The starting design is a 66-residue helical minibinder aimed at the osmotically inducible protein OsmC from Flammeovirga, and it has no convincingly defined position on that target. All structures and binding outcomes here are computational predictions; nothing has been measured in an assay.

Target sequence: MKIELKRVSEGVRFEATSEEGNTLHIDAGKGKMDGMGQGSAFSPMQLVLTGVAGCAVFDLIHILKKQRQDVKDVKINVEGDRKDATPSPFEKVNIHFDLYGDIDEKKASRAVELAVEKYCSVAEMVKSTATITHSYTVIK

Starting binder: SRAEYERIIRAIDPELADDFLDSIDYNEAMHRIPPSEELVAELAYIIYDSDEEAEEFIRKLRAAVN

Structure prediction before any mutation:
Amino acid sequence: MKIELKRVSEGVRFEATSEEGNTLHIDAGKGKMDGMGQGSAFSPMQLVLTGVAGCAVFDLIHILKKQRQDVKDVKINVEGDRKDATPSPFEKVNIHFDLYGDIDEKKASRAVELAVEKYCSVAEMVKSTATITHSYTVIK
Amino acid sequence: SRAEYERIIRAIDPELADDFLDSIDYNEAMHRIPPSEELVAELAYIIYDSDEEAEEFIRKLRAAVN
């Protein structure tokens, strides 16, 4: 797996490109790095949170489908607390899933647990330095 | 192997075999997890509606793999 990053502004906005040609952007926060950051895209740490949630939700959707649950939509809120140190990795990450549809609570609980705790490769990487918690709400 | 598990699973439960094989292929593609007795046993608890049905499948799986 390979990606390329190139600078696309006078500041520090970078474009990342996958082998398939998909793109995303990163930037530093507004005013950071002596004003070179414009807050115009995701920060690197925000992409880590996005990666954890994205990886977990692919597994969650797959598992709920195999449990024959009628999932209409999924919304995710991810929060990370950084260690008060240098470097400052995440020390806590919480993933909350809003599950829209006629979904059995026992099956939902099991699917979220499996997706986050067993199958998510990104969560496995992050667990080296952070405690990962999860929660869900079934919304009919 | 994937082919060996396909033959075993189709023999045990032809109606649900495709759901097992879809999950086997998903886990290999997404997580690089090859098929194993342990993975297929866990999938039974996901795919069947009851633990009793899953445990019946797992018993037949273990007999066929050994």
């Amino acid at each position: 797996m390979k990606i390329e990053l190139k600078r696309v502004s006078e500041g520090v906005r970078f474009e990342a490109t996958s082998e398939e040609g998909n793109t995303l952007h990163i930037d530093a926060g507004k005013g950071k790095m002596d004003g070179m950051g414009q807050g115009s895209a995701f920060s690197p740490m925000q992409l880590v949170l996005t990666g954890v949630a994205g990886c977990a939700v692919f597994d969650l959707i797959h598992i709920l489908k195999k449990q024959r649950q009628d999932v209409k939509d999924v919304k995710i809120n991810v929060e990370g607390d950084r260690k008060d140190a240098t470097p400052s990795p995440f020390e806590k990450v919480n993933i909350h899933f809003d599950l829209y549809g006629d979904i059995d609570e026992k099956k939902a609980s099991r699917a979220v647990e499996l997706a986050v705790e067993k199958y998510c490769s990104v969560a496995e990487m992050v667990k080296s330095t952070a405690t990962i918690t999860h929660s869900y709400t079934v919304i009919k | 192997s994937r082919a060996e598990y396909e033959r075993i699973i189709r023999a045990i439960d032809p109606e649900l075999a495709d759901d097992f094989l879809d999950s086997i292929d998903y886990n290999e593609a997404m997580h690089r997890i090859p098929p194993s007795e342990e993975l297929v046993a866990e999938l039974a608890y996901i795919i069947y509606d009851s633990d009793e049905e899953a445990e019946e499948f797992i018993r037949k799986l273990r007999a066929a793999v050994n």

Each step mutates the incumbent, the best binder so far, and is judged against it.

## Step 1: S1G

In our computational screen, S1G is predicted to leave binding essentially unchanged. Glycine removes the side chain at the binder's N-terminus and makes no lasting contact with the target. The starting design remains the incumbent.

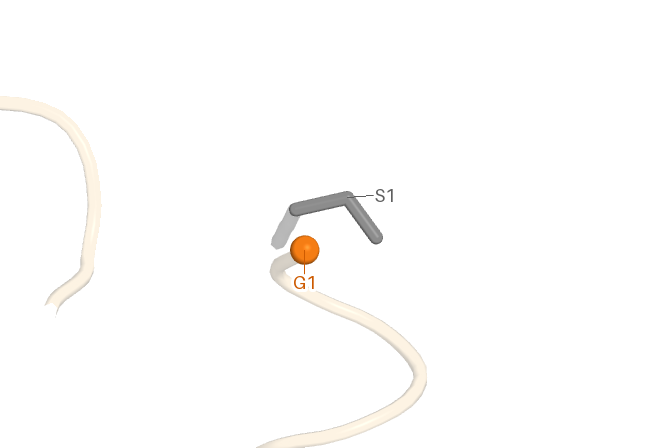
Close-up of S1G, with no target residue near enough to draw; in the close-ups, old side chains are gray, new ones orange and target residues blue. Throughout, dashed lines are the polar contacts of just the one model drawn; the description keeps to bonds found in a majority of the models.

## Step 2: I47S/Y48G

With I47S/Y48G, the binder's predicted hold on the target is looser. The pair strips two bulky side chains from the end of helix 3 and the following loop. Neither version docks reliably, so contacts cannot explain the loss. Both mutations are dropped.

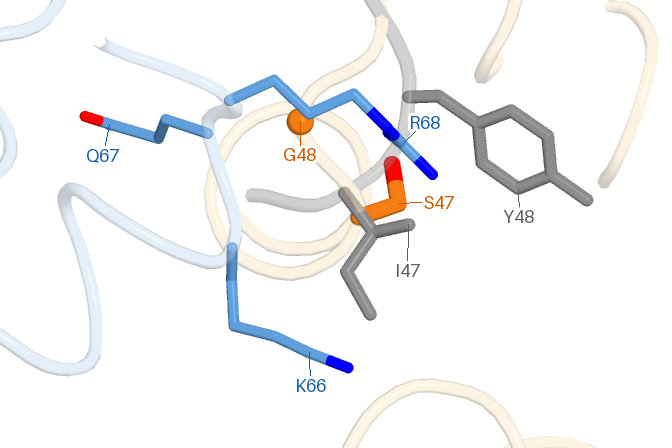
I47S/Y48G, shown with target K66, Q67 and R68.

## Step 3: D19I

Built from the incumbent, the D19I variant is predicted to be the weaker binder. A carboxylate on helix 2 becomes a branched hydrophobe. The charge may matter, but without a settled pose that is a guess. D19 stays.

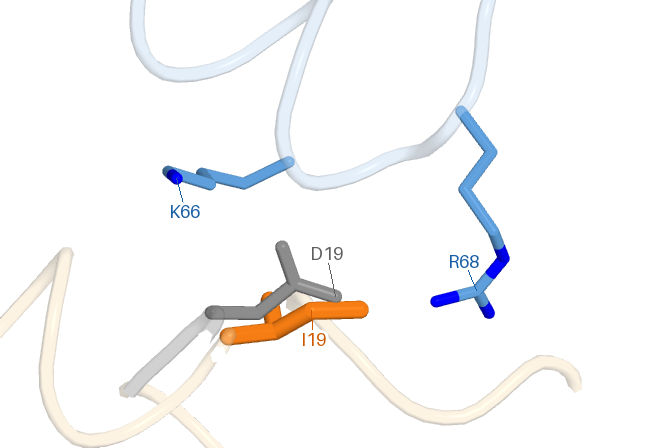
D19I, shown with target K66 and R68.

## Step 4: Y26H

Next to the incumbent, Y26H is predicted to bind about equally well. This puts a smaller, more polar ring on helix 2, but the binder's placement stays uncertain, so we learn little about the position. Y26 is retained.

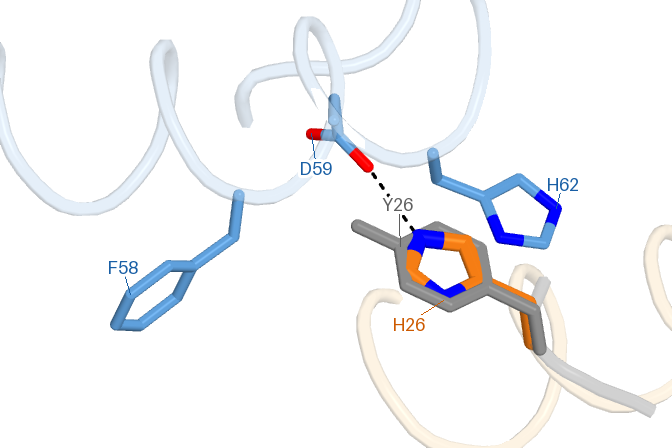
Y26H, shown with target F58, D59 and H62.

## Step 5: N27Y

N27Y seems to help predicted binding a great deal. The binder now takes a defined position, with the new tyrosine on helix 2 resting against target Y119. A broad aromatic ring can bury much more surface than asparagine, which plausibly anchors the complex. This variant becomes the incumbent.

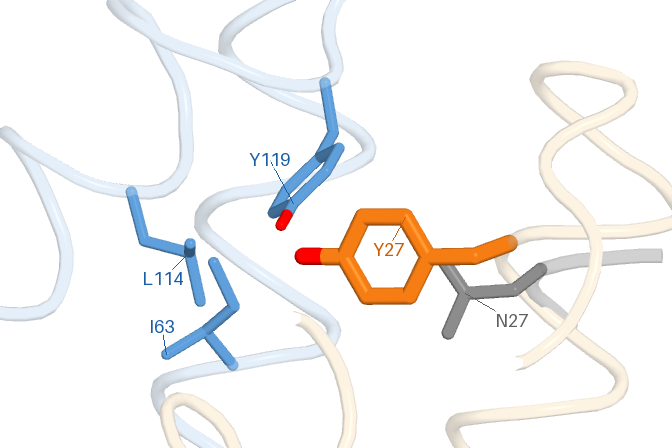
N27Y, shown with target I63, L114 and Y119.

## Step 6: E28Y/E42Q

All told, E28Y/E42Q is predicted to bind more strongly. Position 28, on helix 2, has no persistent target contact before or after. On helix 3, E42 forms a salt bridge to target K118 and both hydrogen-bonds to and leans on Y119, whereas Q42 only grazes L114 and Y119. The contacts do not explain the gain, and neither mutation can be credited alone. Both are carried forward.

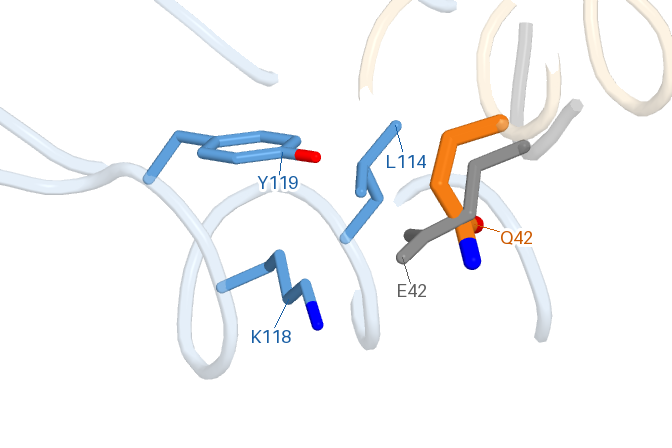
E42Q, shown with target L114, K118 and Y119.

## Step 7: L39S

In the screen, L39S is predicted to weaken binding sharply. Leucine on helix 3 lies against target Y119, and serine gives up that contact. Binder E38 and D51 also lose their salt bridges to target K118 and K106, while Y27 and I46 find new neighbors. Removing this hydrophobic support appears to unsettle the wider interface, so L39 stays.

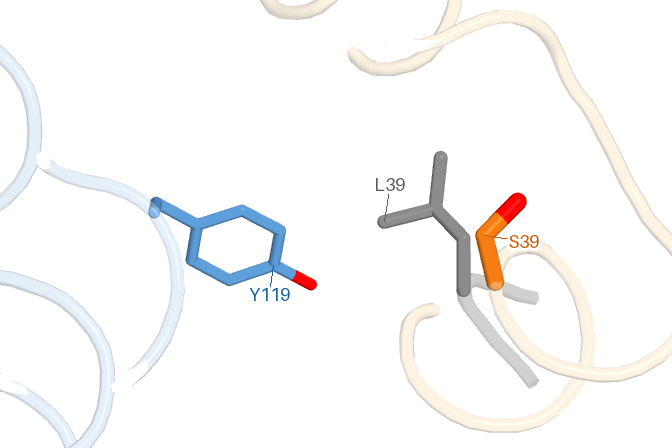
L39S, shown with target Y119.

## Step 8: Y26F/E38S

Y26F/E38S loosens the predicted hold. Binder Y26 hydrogen-bonds to the target's D59 side chain and the backbone of F58 and D59; phenylalanine still lies against D59 and H62 but, lacking the hydroxyl, loses those bonds. Serine at 38 on helix 3 forfeits the salt bridge to target K118. Either loss could be responsible, and binder Q42's new hold on Y119 evidently does not compensate. The pair is discarded.

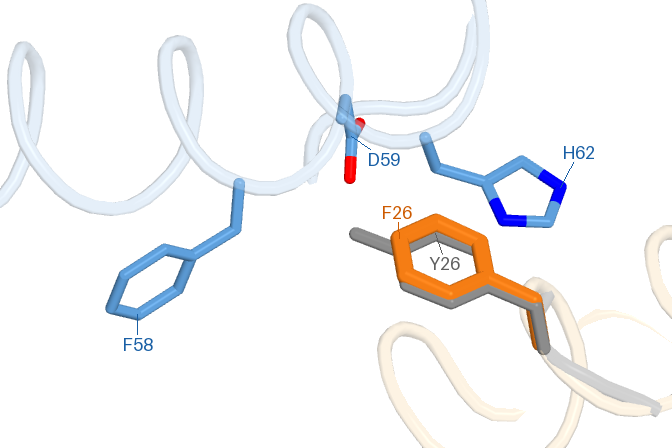
Y26F, shown with target F58, D59 and H62.

## Step 9: L39Y

The L39Y variant comes out as the weaker binder in the prediction. Tyrosine still meets target Y119, and binder Y27 and Q42 even gain contacts, so the interactions alone do not account for it. With serine also unfavorable, I suspect this spot suits a medium-sized aliphatic side chain. Leucine is kept.

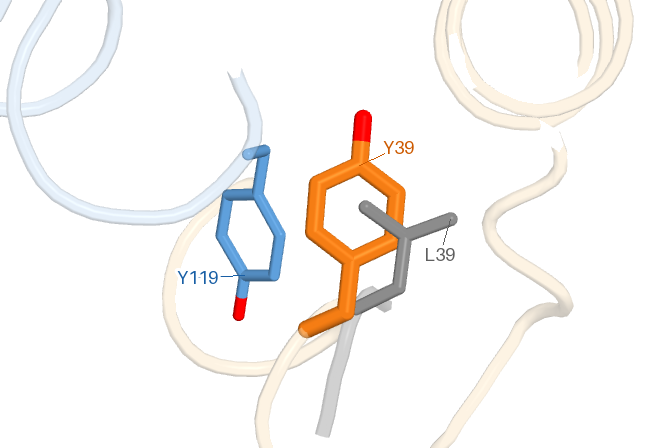
L39Y, shown with target Y119.

## Step 10: H31Q/L39F

Compared with the incumbent, H31Q/L39F is expected to bind far worse. H31, on helix 2, nestles against target D59, Y119 and C120 and hydrogen-bonds to D59, S121 and the backbone of Y119 and S121. Glutamine preserves much of this but loses C120 and the Y119 backbone bond. F39 still touches Y119, while binder I46 loses target Q67. The missing imidazole, the extra bulk at 39, or both could be at fault. Neither mutation is kept.

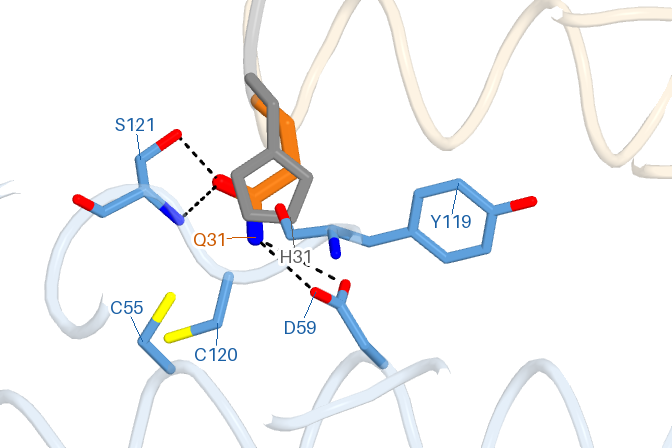
H31Q, shown with target C55, D59, Y119, C120 and S121.

## Step 11: Q42D

Q42D looks helpful to predicted binding. Where glutamine only brushes the target, aspartate sits against L114 and Y119, forms a salt bridge to K118 and hydrogen-bonds to Y119. Binder E38 also settles against K118. A short carboxylate seems well matched to this lysine and tyrosine, and the variant becomes the incumbent.

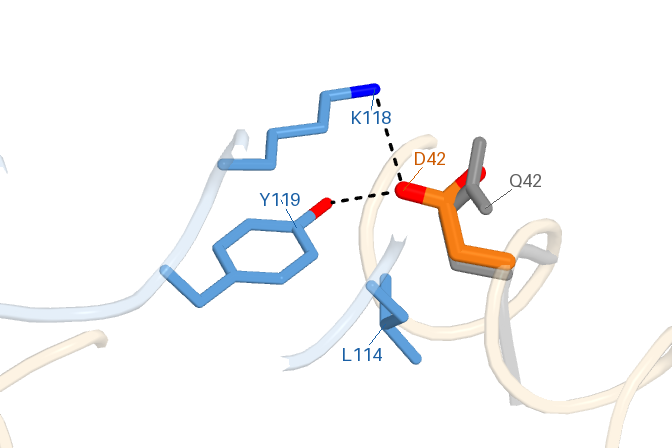
Q42D, shown with target L114, K118 and Y119.

## Step 12: E38Q

Overall, E38Q is predicted to bind much as the incumbent does. The neutral amide loses the salt bridge and close contact with target K118, only skimming it and Y119. That ion pair looks dispensable here, perhaps because binder D42 already engages the lysine. With nothing gained, E38 stays.

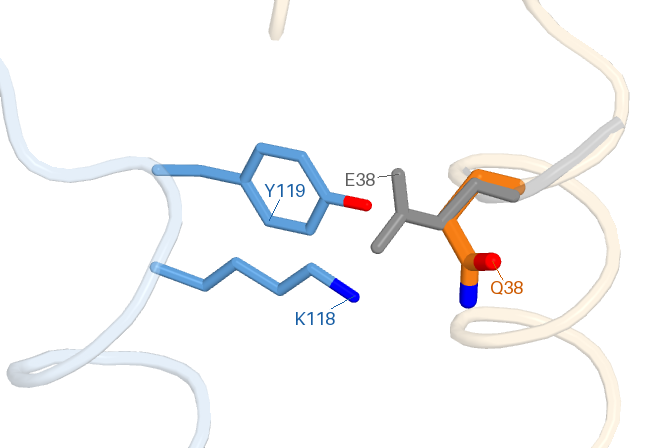
E38Q, shown with target K118 and Y119.

## Step 13: E38D/D42I

The screen predicts that E38D/D42I weakens binding greatly. The shorter D38 no longer reaches target K118. I42 maintains nonpolar contact with L114 and Y119 but can form neither the salt bridge nor the hydrogen bond. K118 thus loses both acidic partners, a likely cause, though the mutations are not separated here. The incumbent stands.

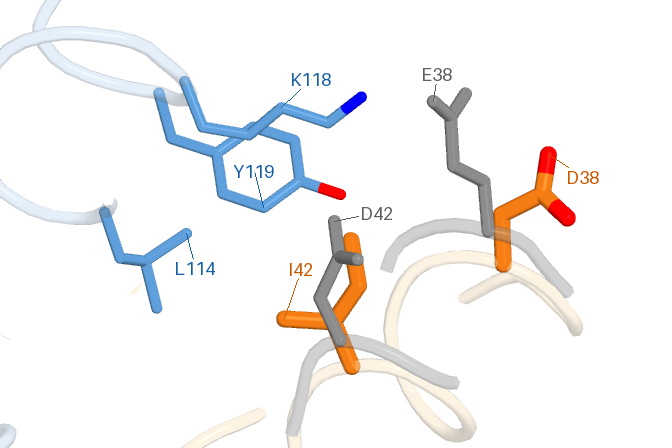
D42I and E38D, shown with target L114, K118 and Y119.

## Step 14: S23E/D51S

With S23E/D51S, the modelled hold is much looser. On helix 2, E23 retains serine's hydrogen bond to target H62 and adds contact with H62 and K66. On helix 4, S51 loses aspartate's salt bridges to target K106 and R110, although binder D42 picks up R110. Binder M30 also slips off target F58. The lost charge is the obvious suspect, but crowding by E23 cannot be excluded. Both are dropped.

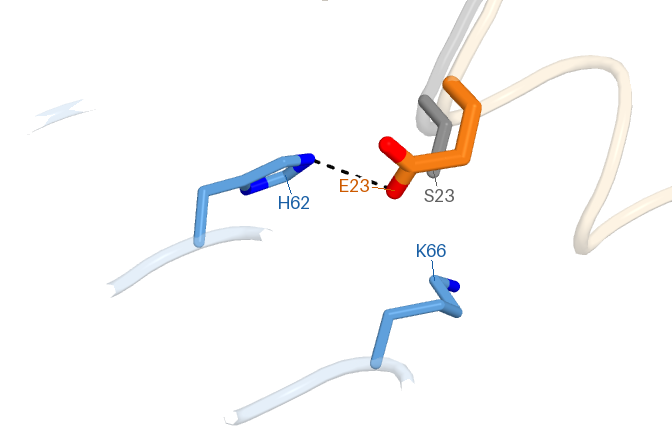
S23E, shown with target H62 and K66.

## Step 15: Y27N

Y27N, made from the incumbent, is predicted to be a far weaker binder. The original asparagine hardly reaches target Y119, and binder D22 and H31 lose their close fit against target K66 and S121. This mirrors step 5 and suggests the ring helps seat the whole helix. Y27 stays.

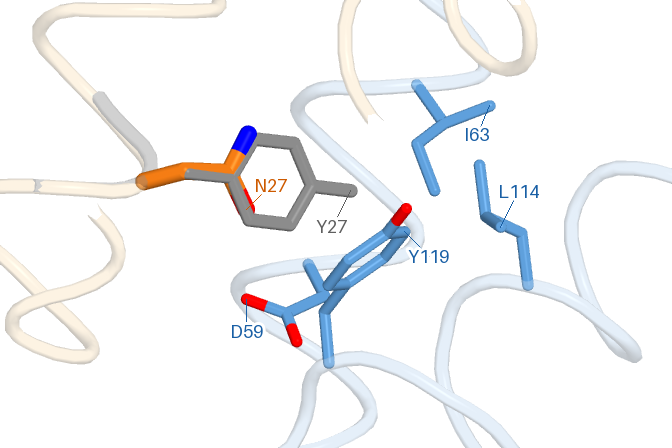
Y27N, shown with target D59, I63, L114 and Y119.

## Step 16: D22E

Beside the incumbent, D22E is expected to bind about as well. The longer acid on helix 2 keeps the salt bridge to target K66 while losing the close packing. A flexible lysine can presumably accommodate either length. D22 is retained.

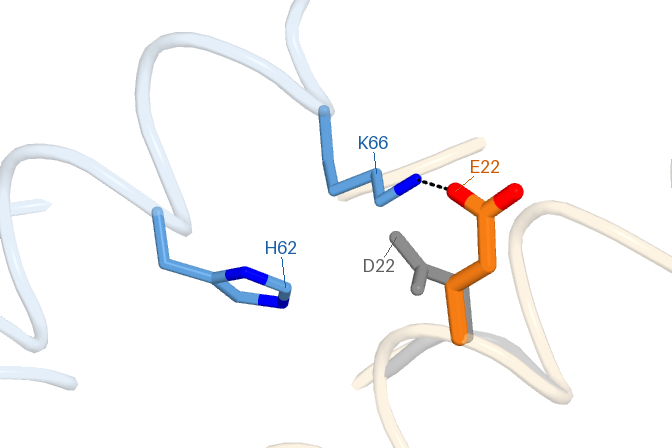
D22E, shown with target H62 and K66.

## Step 17: I47R

I47R appears to hurt predicted binding badly. At the end of helix 3, the backbone of I47 hydrogen-bonds to target R68; arginine loses this bond and lies against K66 instead. Binder D49 also loses its salt bridge to R68, which pairs with binder D19. An added positive charge probably disrupts this already basic patch. Isoleucine stays.

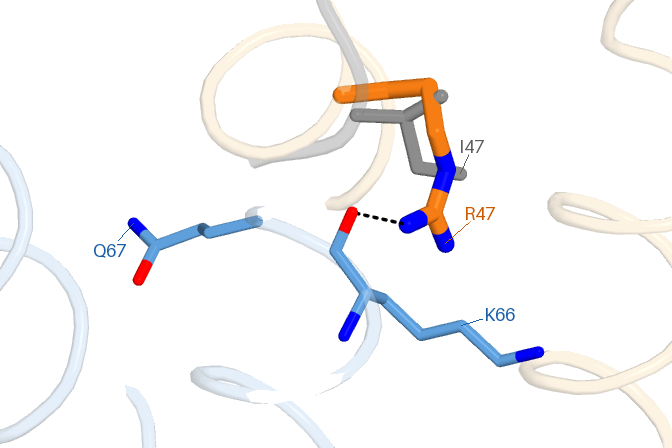
I47R, shown with target K66 and Q67.

## Step 18: D42E

On balance, D42E is predicted to bind much more weakly. Glutamate keeps the salt bridge to target K118 and its interactions with Y119, but loses L114, and binder E38 no longer lies snugly against K118. The charge is identical, so the extra methylene presumably spoils the fit. D42 is kept.

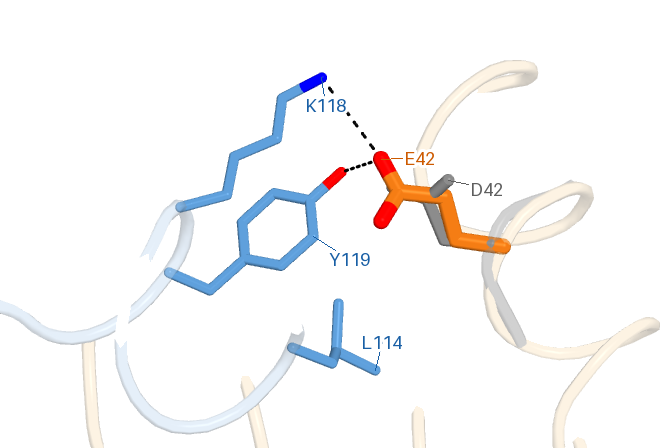
D42E, shown with target L114, K118 and Y119.

## Step 19: D42M

In the screen, D42M is predicted to weaken binding. Methionine touches target L114 but gives up K118 and Y119, and binder H31, E38 and I46 each lose some packing. With glutamine and glutamate also inferior, the position seems to need shortness and charge together, although the contacts do not explain why methionine costs less than glutamate. The incumbent stands.

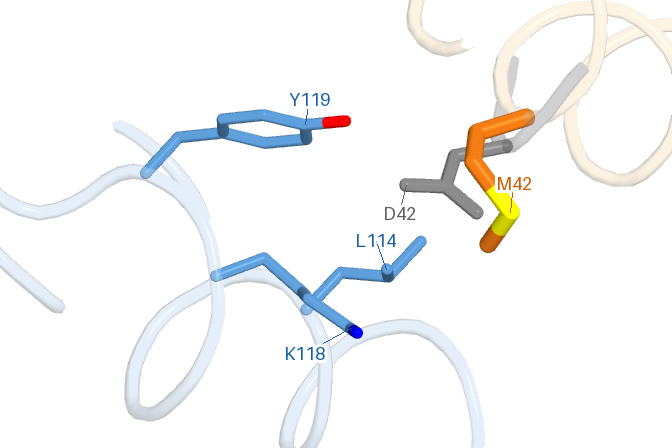
D42M, shown with target L114, K118 and Y119.

## What this target wants

The best design comes from step 11 and carries N27Y/E28Y/E42D relative to the start. It has a confidently modelled interface and is predicted to bind far better.

Final binder: SRAEYERIIRAIDPELADDFLDSIDYYYAMHRIPPSEELVADLAYIIYDSDEEAEEFIRKLRAAVN

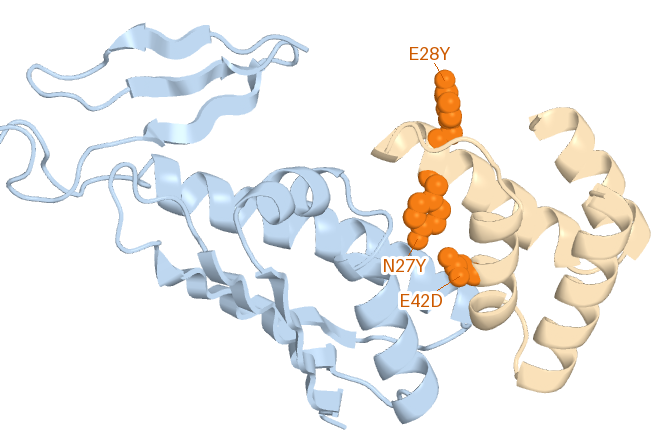
The whole final complex, with the target pale blue, the binder pale orange and side chains that differ from the start as orange spheres.

The predictions favor surrounding target Y119 with binder Y27, H31, I33, L39 and D42. The clearest preferences are tyrosine at 27, leucine over serine or tyrosine at 39, and aspartate at 42, where it also reaches target K118 and L114. Y28 comes along without evidence of a contribution of its own.

Around target F58, D59 and H62, the model favors retaining the binder's hydrogen-bonding rings, Y26 and H31, although the losses on replacing them come from paired mutations. Binder M30 against target F58, and I46 against I63, Q67, R110 and L114, add packing that is never tested directly.

The rest of the site is largely basic, and the modelled binder answers with acids: D19 and D22 for target K66, D49 for R68 and K107, and D51 for K106 and R110. There is latitude for glutamate at 22 and glutamine at 38. The predictions argue against arginine at 47, a longer or uncharged side chain at 42, and giving up the ring at 27.